Mutational analysis of a nanobody designed against a lipoyl-binding domain

The target was a lipoyl-binding domain-containing protein from Actinomycetota, possibly represented here by a single domain. The binding site comprised a β-strand and the residues around it, and the binder was a 120-residue nanobody (VHH).

Target sequence: MAIDITVPDISGEPAEVYLSEWLVGVGDEVAEGASIAVIEADKAQVEIITPSAGRVVTLHAQPDDQIRVGQVIAVLESP

Starting binder sequence: QVQLQESGGGLVQAGGSLRLSCAASGSSDPFDRMGWYRQAPGKQRELVAHSLVGGSTYYADSVKGRFTISRDNAKNTVYLQMNSLKPEDTAVYYCNARQYMSITYLVQYWGQGTQVTVSS

Structure prediction before any mutation:
């Protein structure tokens, strides 16, 4: 079962959101609640957390890319 | 707007003590985690200690037994008591606060840093 990791809506307004860094790589096993990415949204630094354990299959963005609220930026495979 | 303000840094002789404070403004609720990081010149920022809102604490091995973290949730303030200071503790110390917004993301904030210098 694939788990889509999406960019959250921090402020409720359209805003420029950027991927700052990946904390994981393709092939990594991650636990429930693990931080997988850092994004910059408005005036806040945000860590994206996986709600489920899984293995990282795909990363759809690179550091410094502009990304959008709701965009799928990573896909995990549940065990 | 959340802001973190550190204080208490300075110059101290080896074996001495300092107490750092970090006050948070712009939030009425306690943060899920408040803590301290440090960064020496040419090195990566490293976690020193953190305190969870429920009372649990964590310390890096290099400071266990010498540093004590505490917090006052009513003042939204975290403290770091640093005893038995060594020259290798010299760094800029940064306050960090984290708040989980959901099961899928957290927001974190950083202070501007306060210099701690331990002379031999």
């Amino acid at each position: 079962m694939a788990i889509d990791i999406t960019v959250p809506d921090i402020s409720g307004e359209p805003a420029e959101v950027y991927l700052s860094e990946w904390l994981v790589g393709v092939g990594d096993e991650v636990a429930e609640g693990a931080s997988i990415a850092v994004i910059e949204a408005d005036k806040a630094q945000v860590e994206i957390i996986t709600p489920s354990a899984g293995r990282v299959v795909t990363l759809h963005a690179q550091p410094d890319d502009q990304i959008r609220v709701g965009q799928v930026i990573a896909v995990l495979e549940s065990p | 707007q959340v802001q973190l303000q550190e204080s208490g840094g300075g110059l101290v002789q080896a074996g001495g003590s300092l107490r750092l404070s970090c006050a948070a403004s712009g939030s009425s609720d306690p943060f899920d985690r408040m803590g301290w990081y440090r960064q020496a010149p040419g090195k990566q920022r490293e976690l020193v200690a953190h305190s969870l809102v429920g009372g649990s604490t964590y310390y890096a091995d290099s400071v266990k037994g010498r540093f004590t973290i505490s917090r006052d949730n009513a003042k939204n303030t975290v403290y770091l008591q640093m005893n038995s200071l060594k020259p290798e503790d010299t760094a800029v110390y940064y306050c960090n606060a984290r708040q989980y917004m959901s099961i899928t993301y957290l927001v974190q904030y950083w202070g501007q840093g306060t210099q701690v210098t331990v002379s031999s």

All structures and changes in binding were computed, not measured. Residues were numbered sequentially along each chain, without an antibody numbering scheme.

In the starting model, the binder's CDR3 loop lay along the target strand, with Thr104, Leu106 and Gln108 forming backbone hydrogen bonds to target Ile49, Glu47 and Gln45, respectively. Binder Arg98 formed a salt bridge with target Glu47, and framework Trp110 hydrogen-bonded to target Gln45. Binder Tyr100 rested on target Ile49, Ile103 on target Pro51, and Tyr105 on target Pro8, Val46 and Ile48. Each mutant was made from, and compared with, the best design so far, termed the baseline.

1. Computationally, the binder carrying Thr104→Ala bound far less favorably than the baseline. Thr104 had paired with the backbone of target Ile49 and packed against Pro51, whereas the mutant could not be placed reliably. Alanine keeps the backbone groups but offers less packing surface, which may have mattered in this version of CDR3. The starting design was retained.

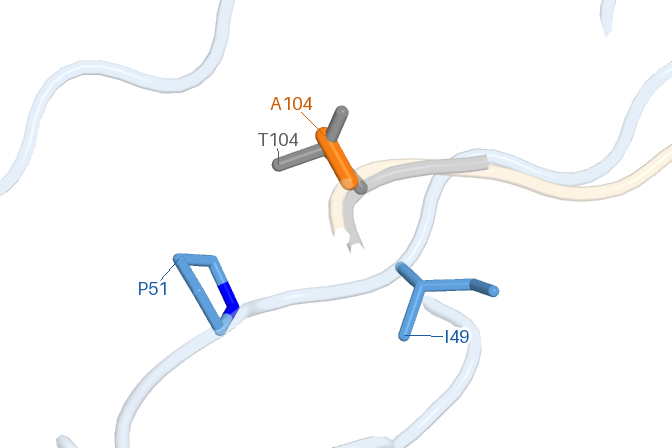
Binder Thr104→Ala laid onto the earlier design's pose, with the old side chain in gray, the new one in orange, and target Ile49 and Pro51 in blue. These views use one predicted model apiece and draw its polar contacts as dashes; the text follows the consensus of the predictions, so the two can differ.

2. For Gln108→Arg, predicted affinity rose. Gln108, in CDR3, had made side-chain hydrogen bonds to target Gln45 and Glu47. Arginine kept the backbone bond and packing with Gln45, and now lay against Glu47 and formed a salt bridge with it. Pairing a positive side chain with this carboxylate probably outweighed the loss of packing between binder Thr104 and target Pro51. This mutant became the baseline.

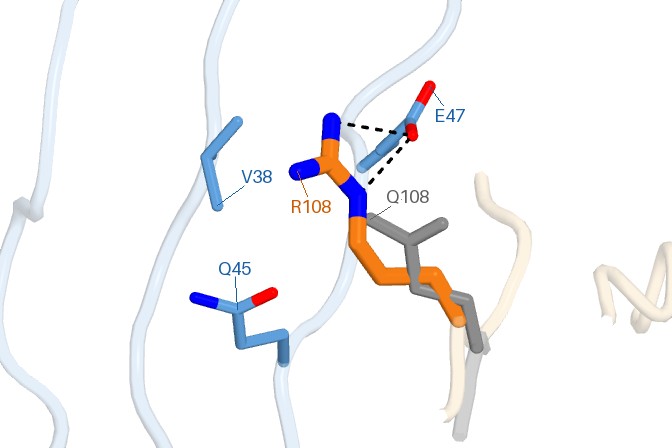
Binder Gln108→Arg with target Val38, Gln45 and Glu47.

3. In the case of Leu106→Met, modelled binding became much worse. Leu106 had bonded to the backbone of target Glu47 and packed against Glu47 and Ile49. No dependable pose emerged for the mutant, so a poorer fit of the more flexible methionine remained conjecture. The mutation was discarded.

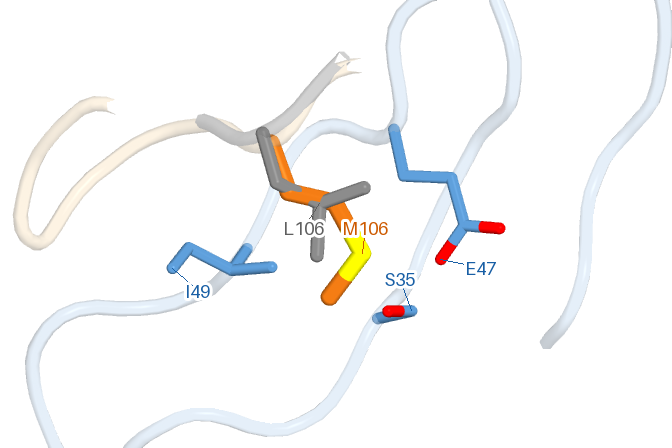
Binder Leu106→Met with target Ser35, Glu47 and Ile49.

4. The mutant combining Gly54→Asp, Ile103→Thr, Thr104→Ala and Leu106→Lys was predicted to grip the target more tightly. Position 54, in CDR2, made no persistent contact before or after, and position 103 still only grazed target Ile49, Thr50 and Pro51. Ala104 kept the backbone bond to target Ile49, so alanine was tolerated here, unlike in mutant 1. Lys106 kept the backbone bond to target Glu47 and the packing against Ile49, but no longer packed against Glu47. Elsewhere, binder Arg33 gained a salt bridge to target Glu47, and Arg108 a hydrogen bond to target Gln45. Extra positive charge near Glu47 may have helped, although no mutation could be credited individually. All four were carried forward.

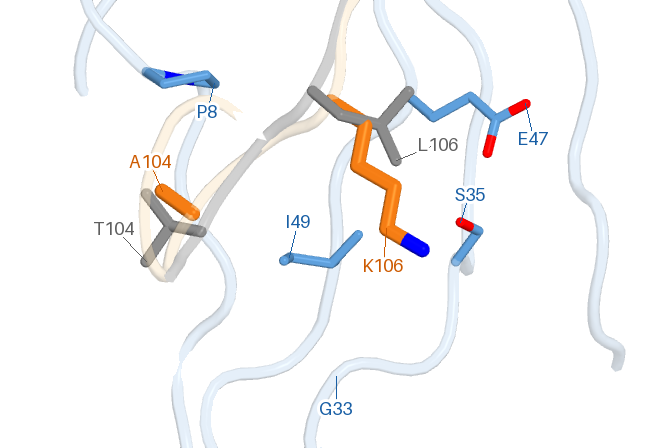
Binder Leu106→Lys and Thr104→Ala with target Pro8, Gly33, Ser35, Glu47 and Ile49.

5. Once Val107→Tyr and Arg108→Ala were made, the computed interaction was severely undermined. Val107 had only brushed target Gln45 and Val46, while Arg108 had engaged both Gln45 and Glu47. The mutant had no reliable placement. Losing the arginine's salt bridge was a plausible cause, though the bulkier tyrosine could have contributed. Neither mutation was kept.

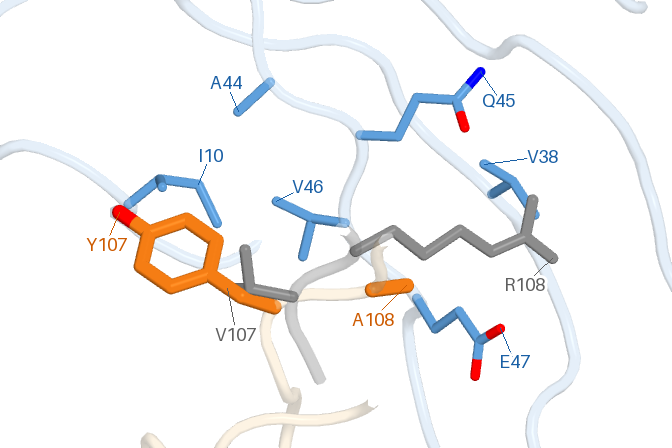
Binder Arg108→Ala and Val107→Tyr with target Ile10, Val38 and Ala44 to Glu47.

6. With Arg98→Thr, Tyr100→His, Tyr105→Asp and Arg108→His introduced, the baseline was expected to remain by far the better binder. Both arginines had formed salt bridges with target Glu47, Tyr100 had covered target Ile49, and Tyr105 had lain against target Pro8, Ile10 and Val46. The new contacts could not be established. Removing two positive charges and putting a carboxylate beside a nonpolar patch were both likely to be costly, and the set was dropped.

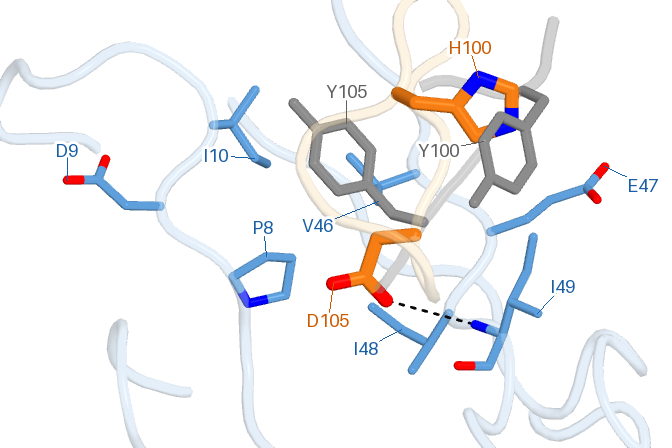
Binder Tyr105→Asp and Tyr100→His with target Pro8 to Ile10 and Val46 to Ile49.

7. Computationally, the binder carrying Pro30→Thr bound comparably to the baseline. Neither proline nor threonine at this CDR1 position made lasting contact with the target, consistent with the neutral result. The baseline was unchanged.

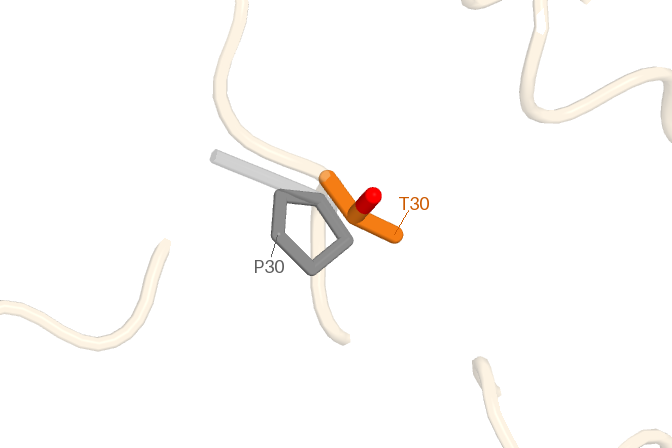
Binder Pro30→Thr, with no target residue close enough to be drawn.

8. For Tyr105→Ile, predicted affinity fell sharply. Isoleucine packed against the same target residues as tyrosine, namely Pro8, Ile10 and Val46, so the contacts did not explain the drop. A flat aromatic ring may have suited this patch better than a β-branched aliphatic side chain. Tyr105 was retained.

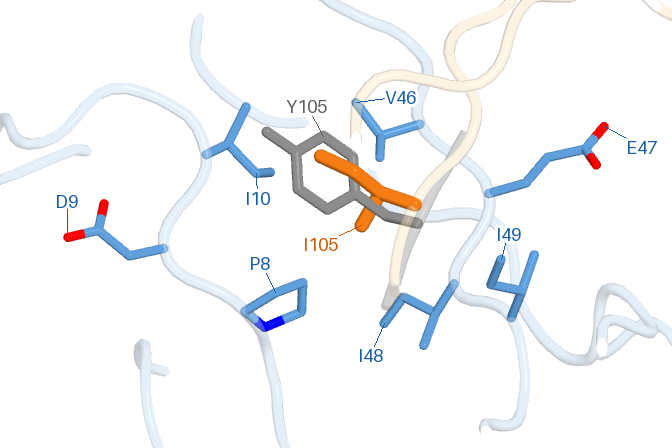
Binder Tyr105→Ile with target Pro8 to Ile10 and Val46 to Ile49.

9. In the case of Pro30→Thr together with Phe31→Met, modelled binding improved. Neither CDR1 position contacted the target persistently before or after, leaving no direct explanation. Because Pro30→Thr alone had been neutral, the gain probably depended on Met31, by itself or with Thr30, perhaps through an effect on loop conformation. Both mutations entered the baseline.

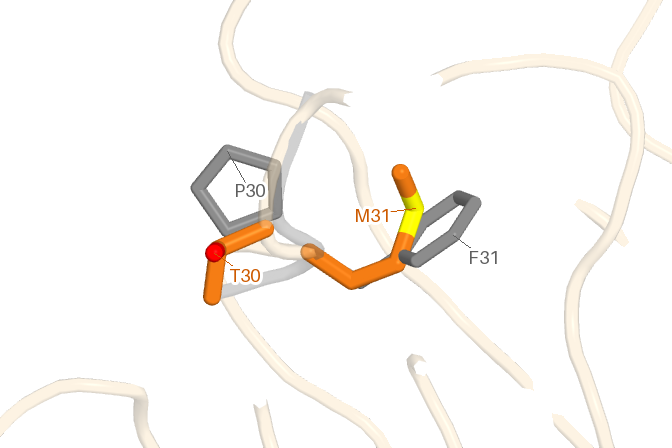
Binder Pro30→Thr and Phe31→Met, with no target residue near enough to be shown.

10. The mutant combining Arg33→Tyr, Arg98→Pro, Val107→Thr and Arg108→Trp was predicted to hold the target far more loosely. It lacked all three arginines that had formed salt bridges with target Glu47, including Arg108, which by now also packed against target Val38. Val107 had been peripheral. No trustworthy pose was obtained. Lost charge pairing was a likely cause, and proline may also have distorted the base of CDR3. The baseline stood.

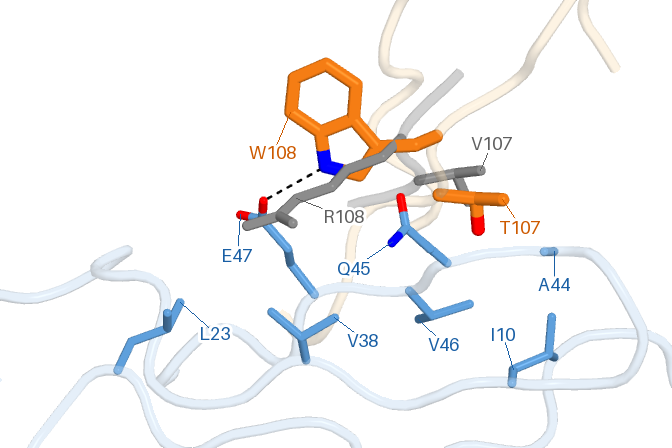
Binder Arg108→Trp and Val107→Thr with target Ile10, Leu23, Val38 and Ala44 to Glu47.

11. Once Ala104→Val and Tyr105→Trp were made, the computed interaction was greatly weakened. Ala104 had supplied the backbone bond to target Ile49, and Tyr105 the packing against target Pro8, Ile10 and Val46. The larger replacements may have crowded this stretch, but the mutant's position was uncertain and their effects could not be separated. Both were discarded.

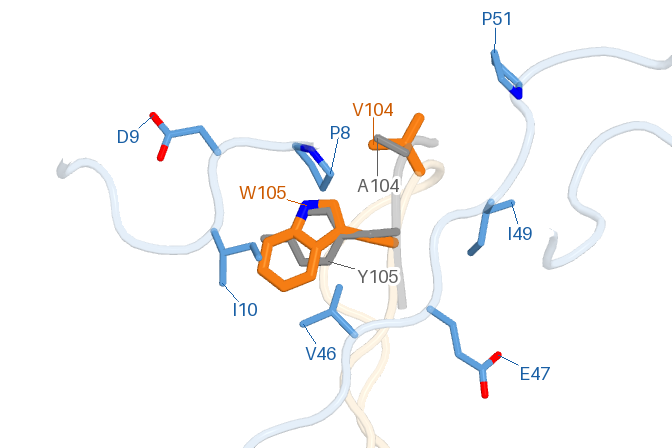
Binder Tyr105→Trp and Ala104→Val with target Pro8 to Ile10, Val46, Glu47, Ile49 and Pro51.

12. With Asp29→Asn, Thr103→Val, Lys106→Leu and Arg108→Gln introduced, the baseline was expected to outperform the mutant by a wide margin. Asp29 had made no sustained contact and Thr103 only marginal ones, whereas Lys106 and Arg108 had paired with the target strand at Glu47 and Gln45. The mutant gave no convincing pose. Removal of two positive charges near target Glu47 offered the simplest interpretation, and none of the mutations was kept.

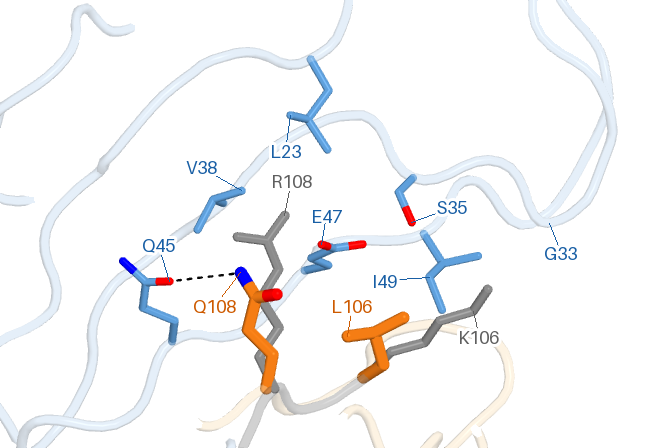
Binder Lys106→Leu and Arg108→Gln with target residues including Val38, Gln45, Glu47 and Ile49.

13. Computationally, the binder carrying Val107→Trp and Arg108→Ser bound much less favorably than the baseline. As in mutant 5, an aromatic residue replaced the lightly engaged valine, position 108 was shortened, and no reliable complex resulted. Serine was presumably unable to reproduce the arginine's reach across target Val38, Gln45 and Glu47, although an effect of tryptophan was not excluded. The baseline was retained.

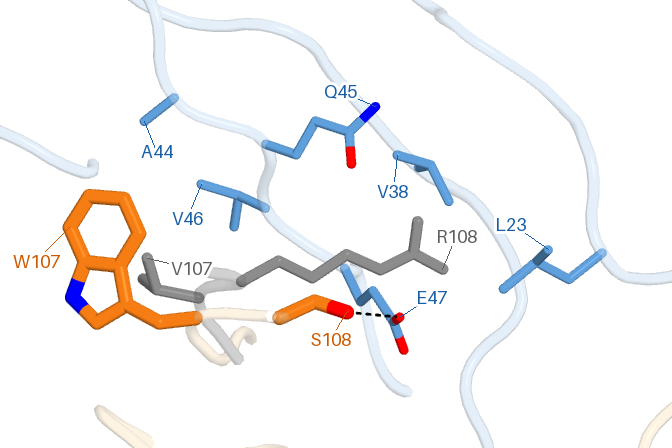
Binder Arg108→Ser and Val107→Trp with target Leu23, Val38 and Ala44 to Glu47.

14. For Thr57→Ile, predicted affinity was essentially flat. This CDR2 position had no stable target contact with either side chain, so the added nonpolar surface apparently found no partner. The mutation was not carried forward.

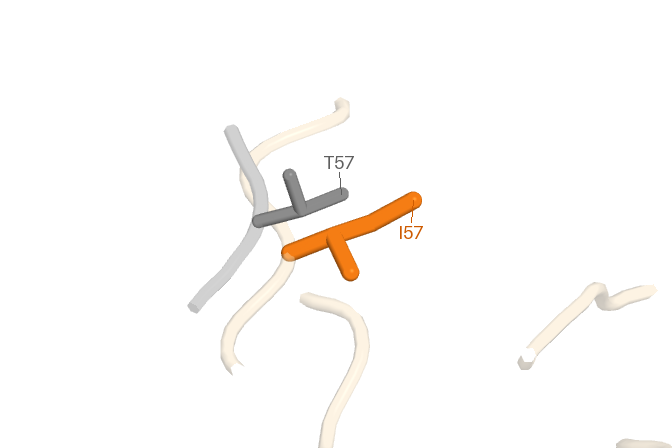
Binder Thr57→Ile, with no target residue close enough to appear.

15. In the case of Arg108→His, modelled binding deteriorated greatly. Arg108 had packed against target Val38, Gln45 and Glu47, hydrogen-bonded to Gln45 and formed a salt bridge with Glu47. Histidine, shorter and mostly uncharged at neutral pH, probably could not sustain these interactions, and the mutant could not be positioned with confidence. This single mutation isolated the importance of Arg108, which was kept.

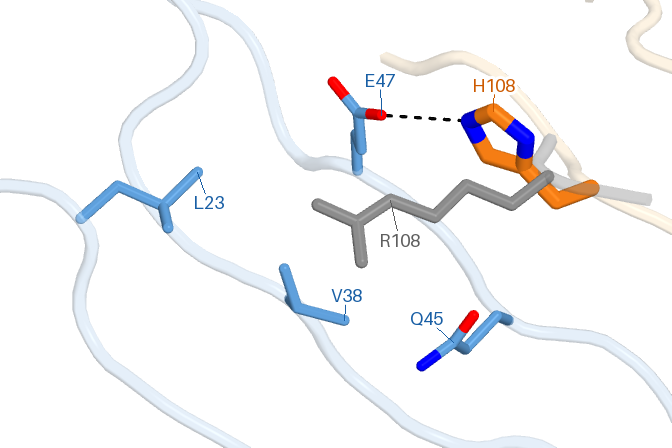
Binder Arg108→His with target Leu23, Val38, Gln45 and Glu47.

16. The mutant combining Thr103→Ile, Ala104→Thr, Lys106→Leu and Arg108→Gln had a far looser predicted grip on the target. These mutations restored the starting CDR3. Ile103 and Thr104 regained packing against target Pro51, Leu106 packed against target Glu47 instead of Ile49, and the backbone pairing persisted. Gln108 hydrogen-bonded to target Gln45 and Glu47, but the Val38 contact disappeared, as did the salt bridges from binder positions 108 and 33. Packing at Pro51 apparently could not compensate, and the mutant was rejected.

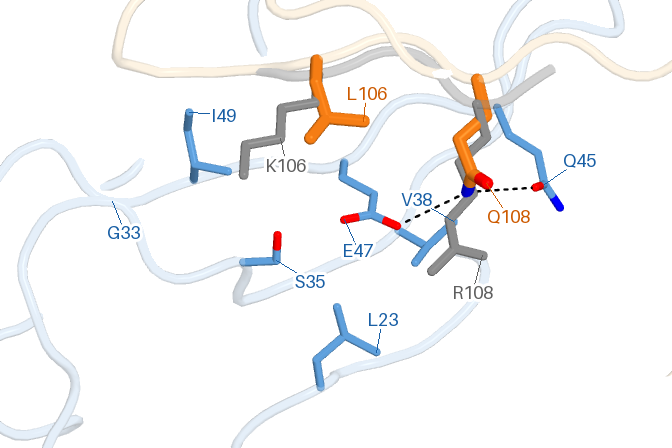
Binder Arg108→Gln and Lys106→Leu with target residues including Val38, Gln45, Glu47 and Ile49.

The best design overall was mutant 9, which carried Pro30→Thr, Phe31→Met, Gly54→Asp, Ile103→Thr, Thr104→Ala, Leu106→Lys and Gln108→Arg. It was predicted to bind far better than the starting design, and its interface was modelled with moderate confidence.

Final binder sequence: QVQLQESGGGLVQAGGSLRLSCAASGSSDTMDRMGWYRQAPGKQRELVAHSLVDGSTYYADSVKGRFTISRDNAKNTVYLQMNSLKPEDTAVYYCNARQYMSTAYKVRYWGQGTQVTVSS

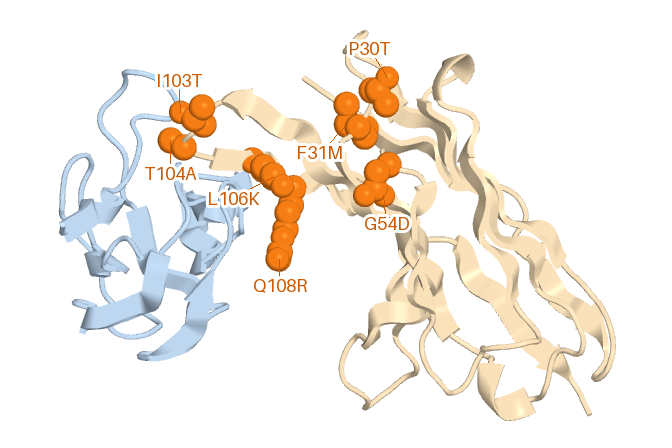
The whole final complex, with the target in pale blue, the binder in pale orange, and side chains differing from the start as orange spheres.

Overall, the predictions favored a CDR3 whose backbone paired with target Ile49, Glu47 and Gln45 through binder positions 104, 106 and 108, combined with positive charge around Glu47. Arginine at 108 had the clearest support, surpassing both glutamine and histidine in single mutations. Binder Arg33 and Arg98 also formed salt bridges with target Glu47, and Trp110 hydrogen-bonded to target Gln45, although none was tested alone. At 105, tyrosine was preferred against the nonpolar patch of target Pro8, Ile10 and Val46. Ala104 and Lys106 were favored only as part of a combination, and Met31, alongside Thr30, appeared to help indirectly. The predictions argued against stripping positive charge from around target Glu47, replacing Tyr105 even with hydrophobic isoleucine, and introducing Met106 or Ala104 alone into the starting loop.